# An antibody Fv against a bacterial DUF2508 protein

The binder covers a mostly helical surface of a bacterial DUF2508 domain-containing protein, along with a loop near its C-terminus. Glutamates and basic side chains lie there among methionines and other nonpolar residues.

Target sequence: MSLDKDRLDAFEKMLKAVEEDCENVERQMAGLKAEGKTKSATYRQLMGRHMNLQNMLAMYRIYGLLDER

Starting antibody Fv: VH: EVQLLESGGGLVQPGGSLRLSCAASGFTVGDHFMSWVRQAPGKGLEWVSSIKEGSGLLYYADSVKGRFTISRDNSKNTLYLQMNSLRAEDTAVYYCARDGEKKRRGFYVMDVWGQGTTVTVSS VL: QAVLTQPASLSASPGASASLTCTLRSGINVGLYFIYWYQQKPGSPPQYLLRYINDKVKQQGSGVPSRFSGSKDASANAGILLISGLQSEDEADYYCMIYHNMEWVFGGGTKLTVL

Modelled complex:
């Protein structure tokens, strides 16, 4: 019983971490875009990381873990 | 009871400016992500701009970037689109839409649309 | 290359079924996206019909009849709107939409004629 709760807590923590990381990356990209730095190496690295985080979110989405109604 | 009402459309010369308003009722604009979508006469739908967070996360279609500015005034429960350097190809019906709830996990739907306001850019 | 491609028109008979396709650009995997569908009649704003990612994760718009349904053809990299039991009021323009790269992207639309 407690092991099942510990597993659920870990999965929820991982989902929250992915969501927070994605928001942070989007914020950093928006800041660089406002400075006109969308061709910088930093912006390109953020684009790659953003794609990876979006792929993780897509897996959650496919299993209905992002749709809270 | 949830409604969006656009206004501020009209006839304007190329190079001119226009500010569209979208008044919301039945929900709080500040709790949602909001979008502008336009439709040229006889053409399809084109996404124009979105506001995801206050002034920090603003998104624009390439066709309007640098000319249009999305904003909102939470005290008036109203979304705005400031349109500068207008061109003939900006002629369209402009809709505002509600497209996601800020505190909902990463999942969005454009479920509420206004009736639209018409912008005509013509000499 | 357009992100979403829809045929410009489609005709079908009353009582029959119509299958409206929305093909994603190569490199964008249809399996990873909600495909949103909208109906628009002349002089009116678009109306939300449904969104579909898979049979377990989908949502029907409020008041939208169950004869409207979503699916996907993975081999064609396409979302599908199925309208069964076609009625004359189903004659409209239909748009697909996805959320891609922090932007909403619409297809070009399909005009459905019911004859």
């Amino acid at each position: 019983m407690s092991l099942d709760k510990d597993r659920l807590d870990a999965f929820e923590k991982m989902l929250k971490a992915v969501e927070e990381d994605c928001e942070n990356v989007e914020r950093q990209m928006a800041g660089l875009k406002a400075e006109g730095k969308t061709k910088s190496a930093t912006y390109r690295q953020l684009m790659g990381r953003h794609m990876n985080l979006q792929n993780m979110l897509a897996m959650y989405r496919i299993y209905g873990l992002l749709d809270e109604r | 009871e949830v409604q969006l009402l656009e206004s501020g459309g009209g006839l304007v010369q190329p190079g001119g400016s226009l500010r569209l308003s979208c008044a919301a009722s039945g929900f709080t604009v500040g709790d949602h992500f909001m979008s502008w979508v336009r439709q040229a006469p006889g053409k399809g739908l084109e996404w124009v701009s979105s506001i995801k967070e206050g002034s920090g996360l603003l998104y624009y279609a390439d066709s309007v970037k640098g000319r249009f500015t999305i904003s909102r005034d939470n005290s008036k429960n109203t979304l705005y689109l400031q349109m500068n350097s207008l061109r003939a190809e900006d002629t369209a019906v402009y809709y505002c839409a509600r497209d996601g709830e800020k505190k909902r996990r990463g999942f969005y739907v454009m479920d509420v649309w206004g009736q639209g306001t018409t912008v005509t850019v013509s000499s | 290359q357009a992100v979403l491609t829809q045929p410009a028109s489609l005709s079908a008979s009353p009582g029959a079924s119509a299958s409206l396709t929305c093909t994603l650009r190569s490199g964008i995997n249809v399996g990873l996206y909600f495909i949103y569908w909208y109906q628009q009649k002349p002089g009116s704003p678009p109306q939300y019909l449904l969104r579909y990612i898979n049979d377990k994760v989908k949502q029907q718009g409020s008041g939208v009849p169950s004869r409207f349904s979503g699916s996907k053809d993975a081999s064609a990299n396409a979302g599908i709107l199925l309208i069964s039991g076609l009625q004359s009021e189903d004659e409209a323009d239909y748009y697909c939409m996805i959320y891609h790269n922090m932007e909403w992207v619409f297809g070009g639309g399909t005009k459905l004629t019911v004859l």

All structures and changes in binding described here come from computation, not experiment. Binder residues are marked heavy or light and numbered sequentially along each chain. Each step mutates the working design, the best one so far, and is compared with it.

## Step 1: heavy R104K + light M102L

What do two conservative swaps in the CDR3 loops do?

The modelled interface deteriorates sharply. Heavy R104 originally hydrogen-bonds to the backbone of target E68, and light M102 rests against target E26. The variant cannot be placed reliably, and either mutation could be responsible.

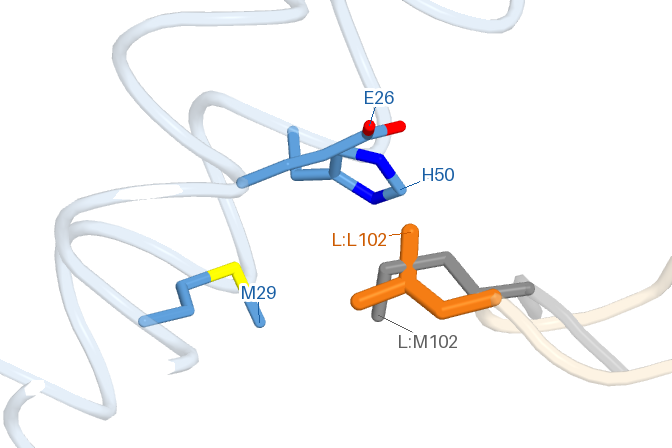
Light M102L, with the old side chain gray, the new one orange, and target E26, M29 and H50 blue. Each close-up shows one of several predicted models, with close polar atoms joined by dashes; the text follows the consensus of the predictions, so the two can differ.

## Step 2: light L32F + light R51Q

How does a larger CDR-L1 side chain fare alongside a neutralized framework arginine?

The modelled interface deteriorates. Beforehand, light L32 sits against target A58, while light R51 only grazes target R69. Phenylalanine may be too bulky here, but the new pose is too uncertain to tell.

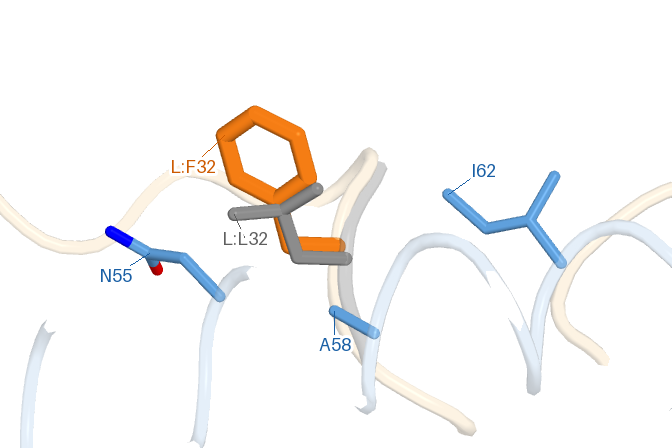
Light L32F, overlaid on the earlier pose, with target N55, A58 and I62.

## Step 3: light G31A + light I53T

What if a glycine gains a methyl group and an isoleucine becomes threonine?

The modelled interface deteriorates greatly. In the working design, light I53 lies against target R61 and I62, and light G31 brushes the latter. No dependable pose emerges afterward. Crowding or lost nonpolar contact around target I62 is a possible cause.

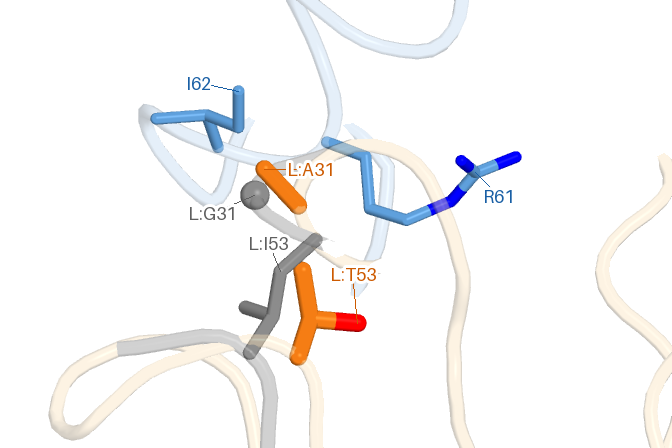
Light I53T and G31A with target R61 and I62.

## Step 4: heavy D111E

Does lengthening a CDR-H3 acid by one carbon matter?

The modelled interface improves, and the mutation is kept. Neither side chain touches the target consistently, so the effect is probably indirect. Heavy K52 moves its salt bridge from target E26 to E23, light Y99 gains a hydrogen bond to target E26, and the heavy Y60 backbone gains one to target K33.

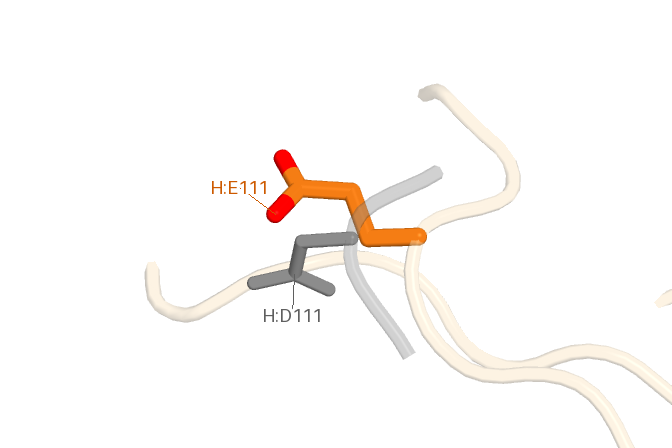
Heavy D111E, with no target residue close enough to draw.

## Step 5: light N101M + light E103D

What comes of a methionine and a shorter acid in CDR-L3?

Together they improve the modelled interface and join the working design. Light N101 only skims target M29, M47 and H50, whereas methionine settles against target M47. Light D103 loses the glutamate's salt bridge to target K33. The nonpolar contact may outweigh that loss, though neither mutation is tested alone.

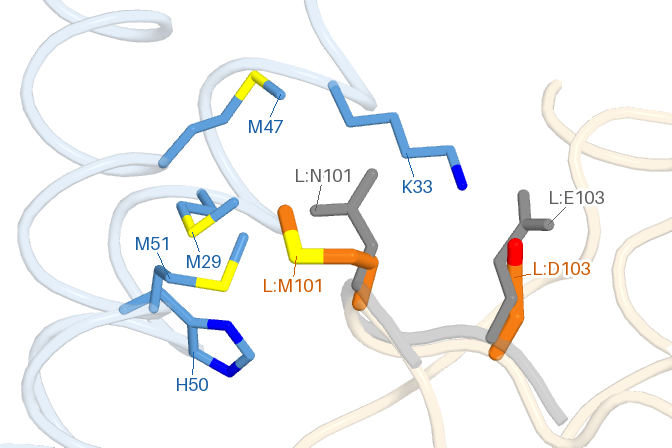
Light N101M and E103D with target M29, K33, M47, H50 and M51.

## Step 6: heavy R105Y + light M101T

How do hydroxyl-bearing residues serve in place of arginine and methionine?

With this pair, the modelled interface deteriorates. Heavy R105 forms salt bridges with target E12 and E19 and leans on target L15 and L66. Tyrosine instead meets target E19, C22, E26 and L57, hydrogen-bonding to E26, while heavy R104 takes up target L15 and E19. Light T101 leaves target M47 and just reaches target H50 and M51. Losing a positive charge among glutamates plausibly hurts, but the threonine may contribute.

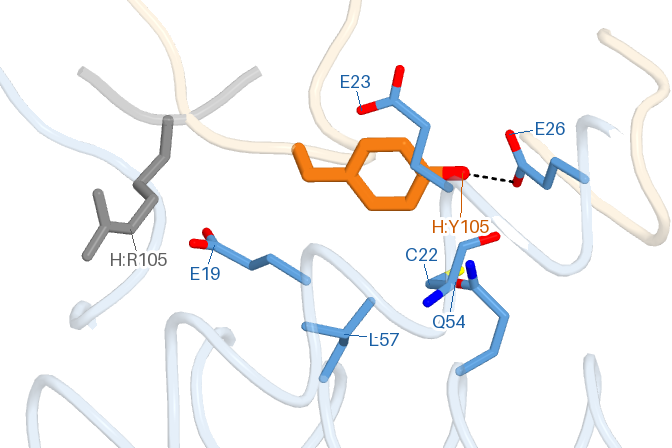
Heavy R105Y, with the old binder overlaid on the new pose, near target E19, C22, E26 and L57.

## Step 7: heavy L57F + light N54R

What happens when both CDR2 loops receive larger side chains?

A large deterioration of the modelled interface follows. Heavy L57 normally fits against target E26 and R27, and light N54 hydrogen-bonds to the backbone of target I62. Extra bulk could disrupt either site, but the variant has no trustworthy pose to show this.

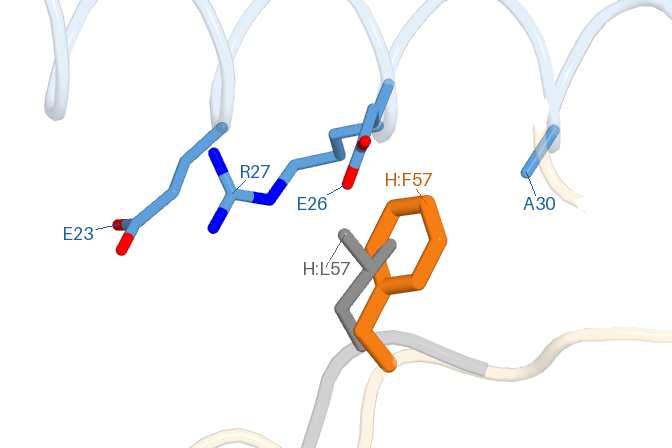
Heavy L57F with target E23, E26, R27 and A30.

## Step 8: light F34N + light M101N

What is the effect of turning two nonpolar residues into asparagines?

The modelled interface holds about level, and the working design stays. Light N34 loses the ring's contact with target R61, and light N101 only brushes target M29, M47 and H50. Light Y99 gains contact with target H50 and Q54, perhaps compensating. Light M101 thus appears dispensable in this combination.

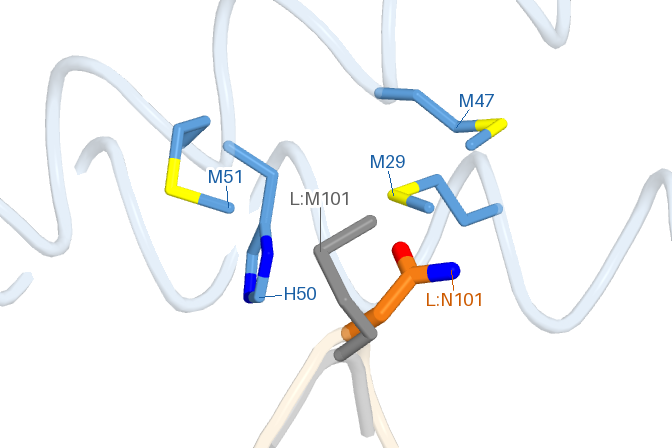
Light M101N with target M29, M47, H50 and M51.

## Step 9: light V57E

How is an acid received beside the target's terminal loop?

The modelled interface changes little, so the mutation is dropped. Valine touches target G64; glutamate also reaches target Y63 but approaches the like charge of target D67. Heavy R105 gains a backbone-to-backbone hydrogen bond with target L66. The gains and the repulsion may cancel.

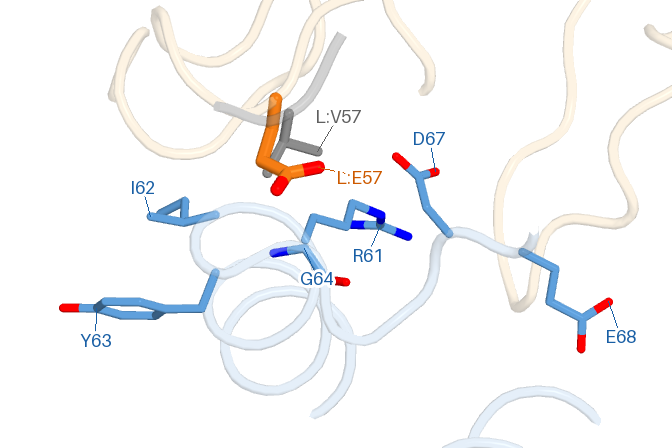
Light V57E with target Y63, G64, D67 and their neighbors.

## Step 10: light M102I

Does a branched side chain behave differently from methionine here?

The modelled interface is much the same, and methionine stays. Isoleucine keeps contact with target E26 and M29 but loses A30, while light D103 gains a salt bridge to target K33. The position seems to tolerate some change in nonpolar shape.

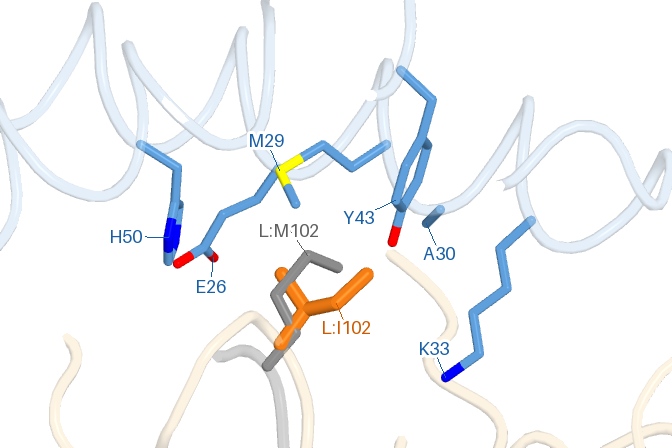
Light M102I with target E26, M29, A30, K33 and their neighbors.

## Step 11: heavy F107H + light I53L

What follows from a more polar ring and an isomer of isoleucine?

The modelled interface deteriorates. Heavy 107 meets target R61 with either ring, and light 53 goes from touching target I62 to touching R61 as well. These contacts do not explain the decline.

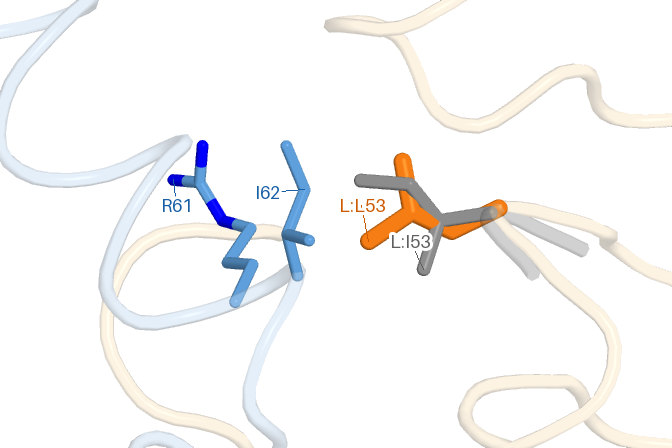
Light I53L with target R61 and I62.

## Step 12: heavy L58I + light F34D

How does an isomer swap in CDR-H2 combine with an acid in CDR-L1?

The modelled interface improves, and both mutations carry forward. Heavy 58 only grazes target A30 before and after. Light D34 has less contact with target R61 than phenylalanine does, and heavy K52 loses its packing and salt bridge with target E23. The contacts leave the gain unexplained, although longer-range attraction between the aspartate and target R61 is conceivable.

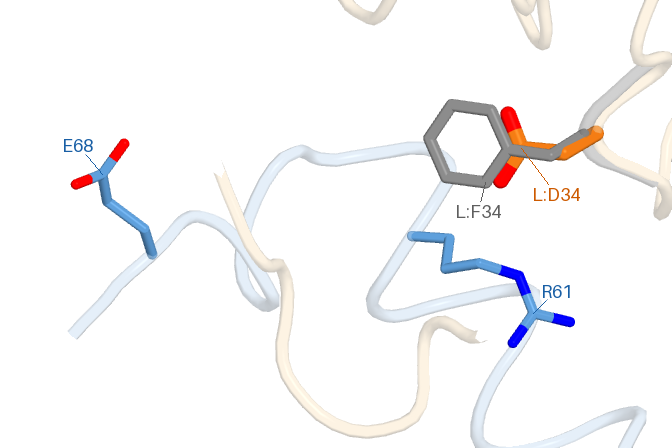
Light F34D with target R61 and E68.

## Step 13: heavy G54K + light Y33K

Do two added lysines make a difference?

They leave the modelled interface roughly unchanged and are not kept. Neither position engages the target steadily, before or after. Elsewhere, heavy K52 regains its salt bridge to target E23, and light Y99 hydrogen-bonds to target H50 and meets target Q54, without evident benefit.

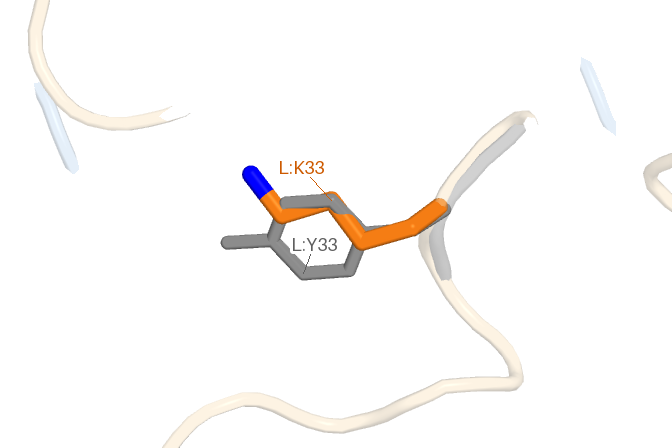
Light Y33K, with no target residue close enough to draw.

## Step 14: heavy F107P

What does proline do in place of a CDR-H3 phenylalanine?

The modelled interface stays about even, and phenylalanine remains. Proline gives up the contact with target R61, while heavy K52 pairs with target E23 and light Y99 reaches target Q54. The aromatic ring appears nonessential.

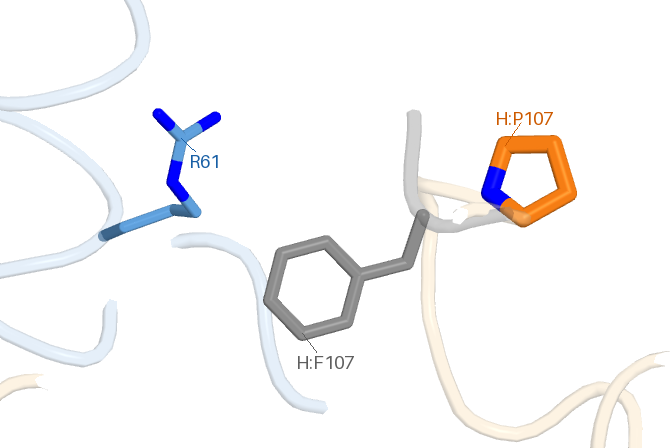
Heavy F107P with target R61.

## Step 15: heavy Y59R + heavy R104K

What if CDR-H2 gains an arginine while CDR-H3 trades one for lysine?

The modelled interface deteriorates severely. In the working design, heavy Y59 lies against target E26 and hydrogen-bonds to it, and heavy R104 forms a salt bridge with target D67. The variant finds no convincing placement. Heavy R104K also features in step 1, which makes it suspect, but it is never tested alone.

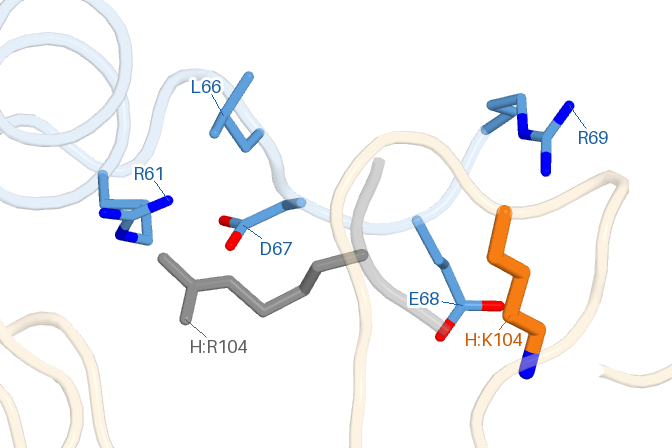
Heavy R104K, overlaid on the earlier pose, with target R61 and L66 through R69.

## Step 16: heavy G54K + heavy F107P

How do this lysine and proline behave together?

The modelled interface is essentially steady, and neither is adopted. Heavy 54 still has no lasting target contact, while proline this time preserves the contact with target R61, which light I53 loses. The gains of heavy K52 and light Y99 from step 14 recur, suggesting that the lysine adds little.

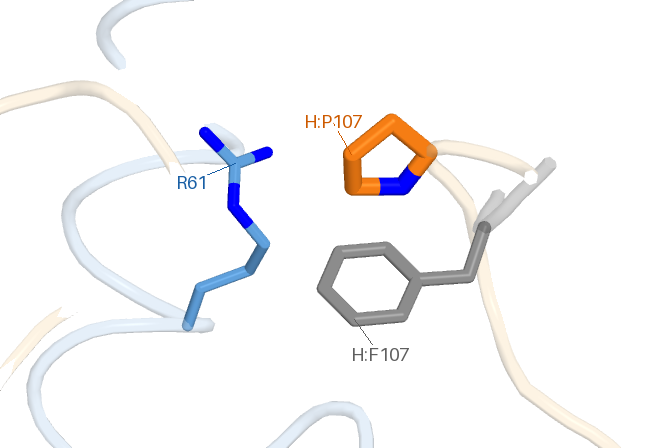
Heavy F107P in the double mutant, with target R61.

## The resulting design

The best design comes from step 12 and carries heavy L58I + heavy D111E + light F34D + light N101M + light E103D. Its modelled interface is greatly improved over the start and is predicted with confidence.

Final sequence: VH: EVQLLESGGGLVQPGGSLRLSCAASGFTVGDHFMSWVRQAPGKGLEWVSSIKEGSGLIYYADSVKGRFTISRDNSKNTLYLQMNSLRAEDTAVYYCARDGEKKRRGFYVMEVWGQGTTVTVSS VL: QAVLTQPASLSASPGASASLTCTLRSGINVGLYDIYWYQQKPGSPPQYLLRYINDKVKQQGSGVPSRFSGSKDASANAGILLISGLQSEDEADYYCMIYHMMDWVFGGGTKLTVL

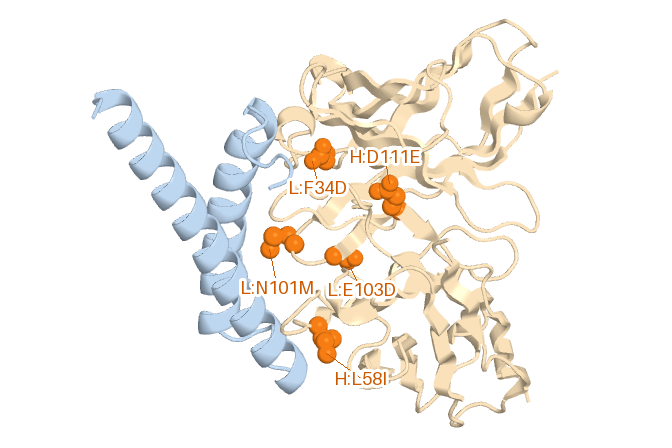
The whole final complex, with the target pale blue, the binder pale orange and the mutated side chains as orange spheres.

## What does this target want from a binder?

The predictions favor arginines facing the acidic patches: heavy R105 at target E12 and E19, where its long stem can also cover target L15 and L66, and heavy R104 at target D67. Target E26 takes hydrogen bonds from tyrosines, heavy Y59 and light Y99, with nonpolar heavy L57 and light M102 alongside; isoleucine also serves at light 102. Target K33 meets the heavy Y60 backbone and acidic heavy D62.

Farther along, the models favor aliphatic light L32 at target A58 and light I53 at target R61 and I62, with polar light N54 bonding to the target backbone. Light M101 covers target M47 and M51, though its individual value is uncertain. Heavy E111, the only gain traced to a single mutation, seems to act indirectly.

The changes to avoid are added bulk at light 31, 32 or 54 or heavy 57, and replacement of light I53, heavy Y59 or either of those arginines. Each warning rests on paired mutations, so the blame remains provisional.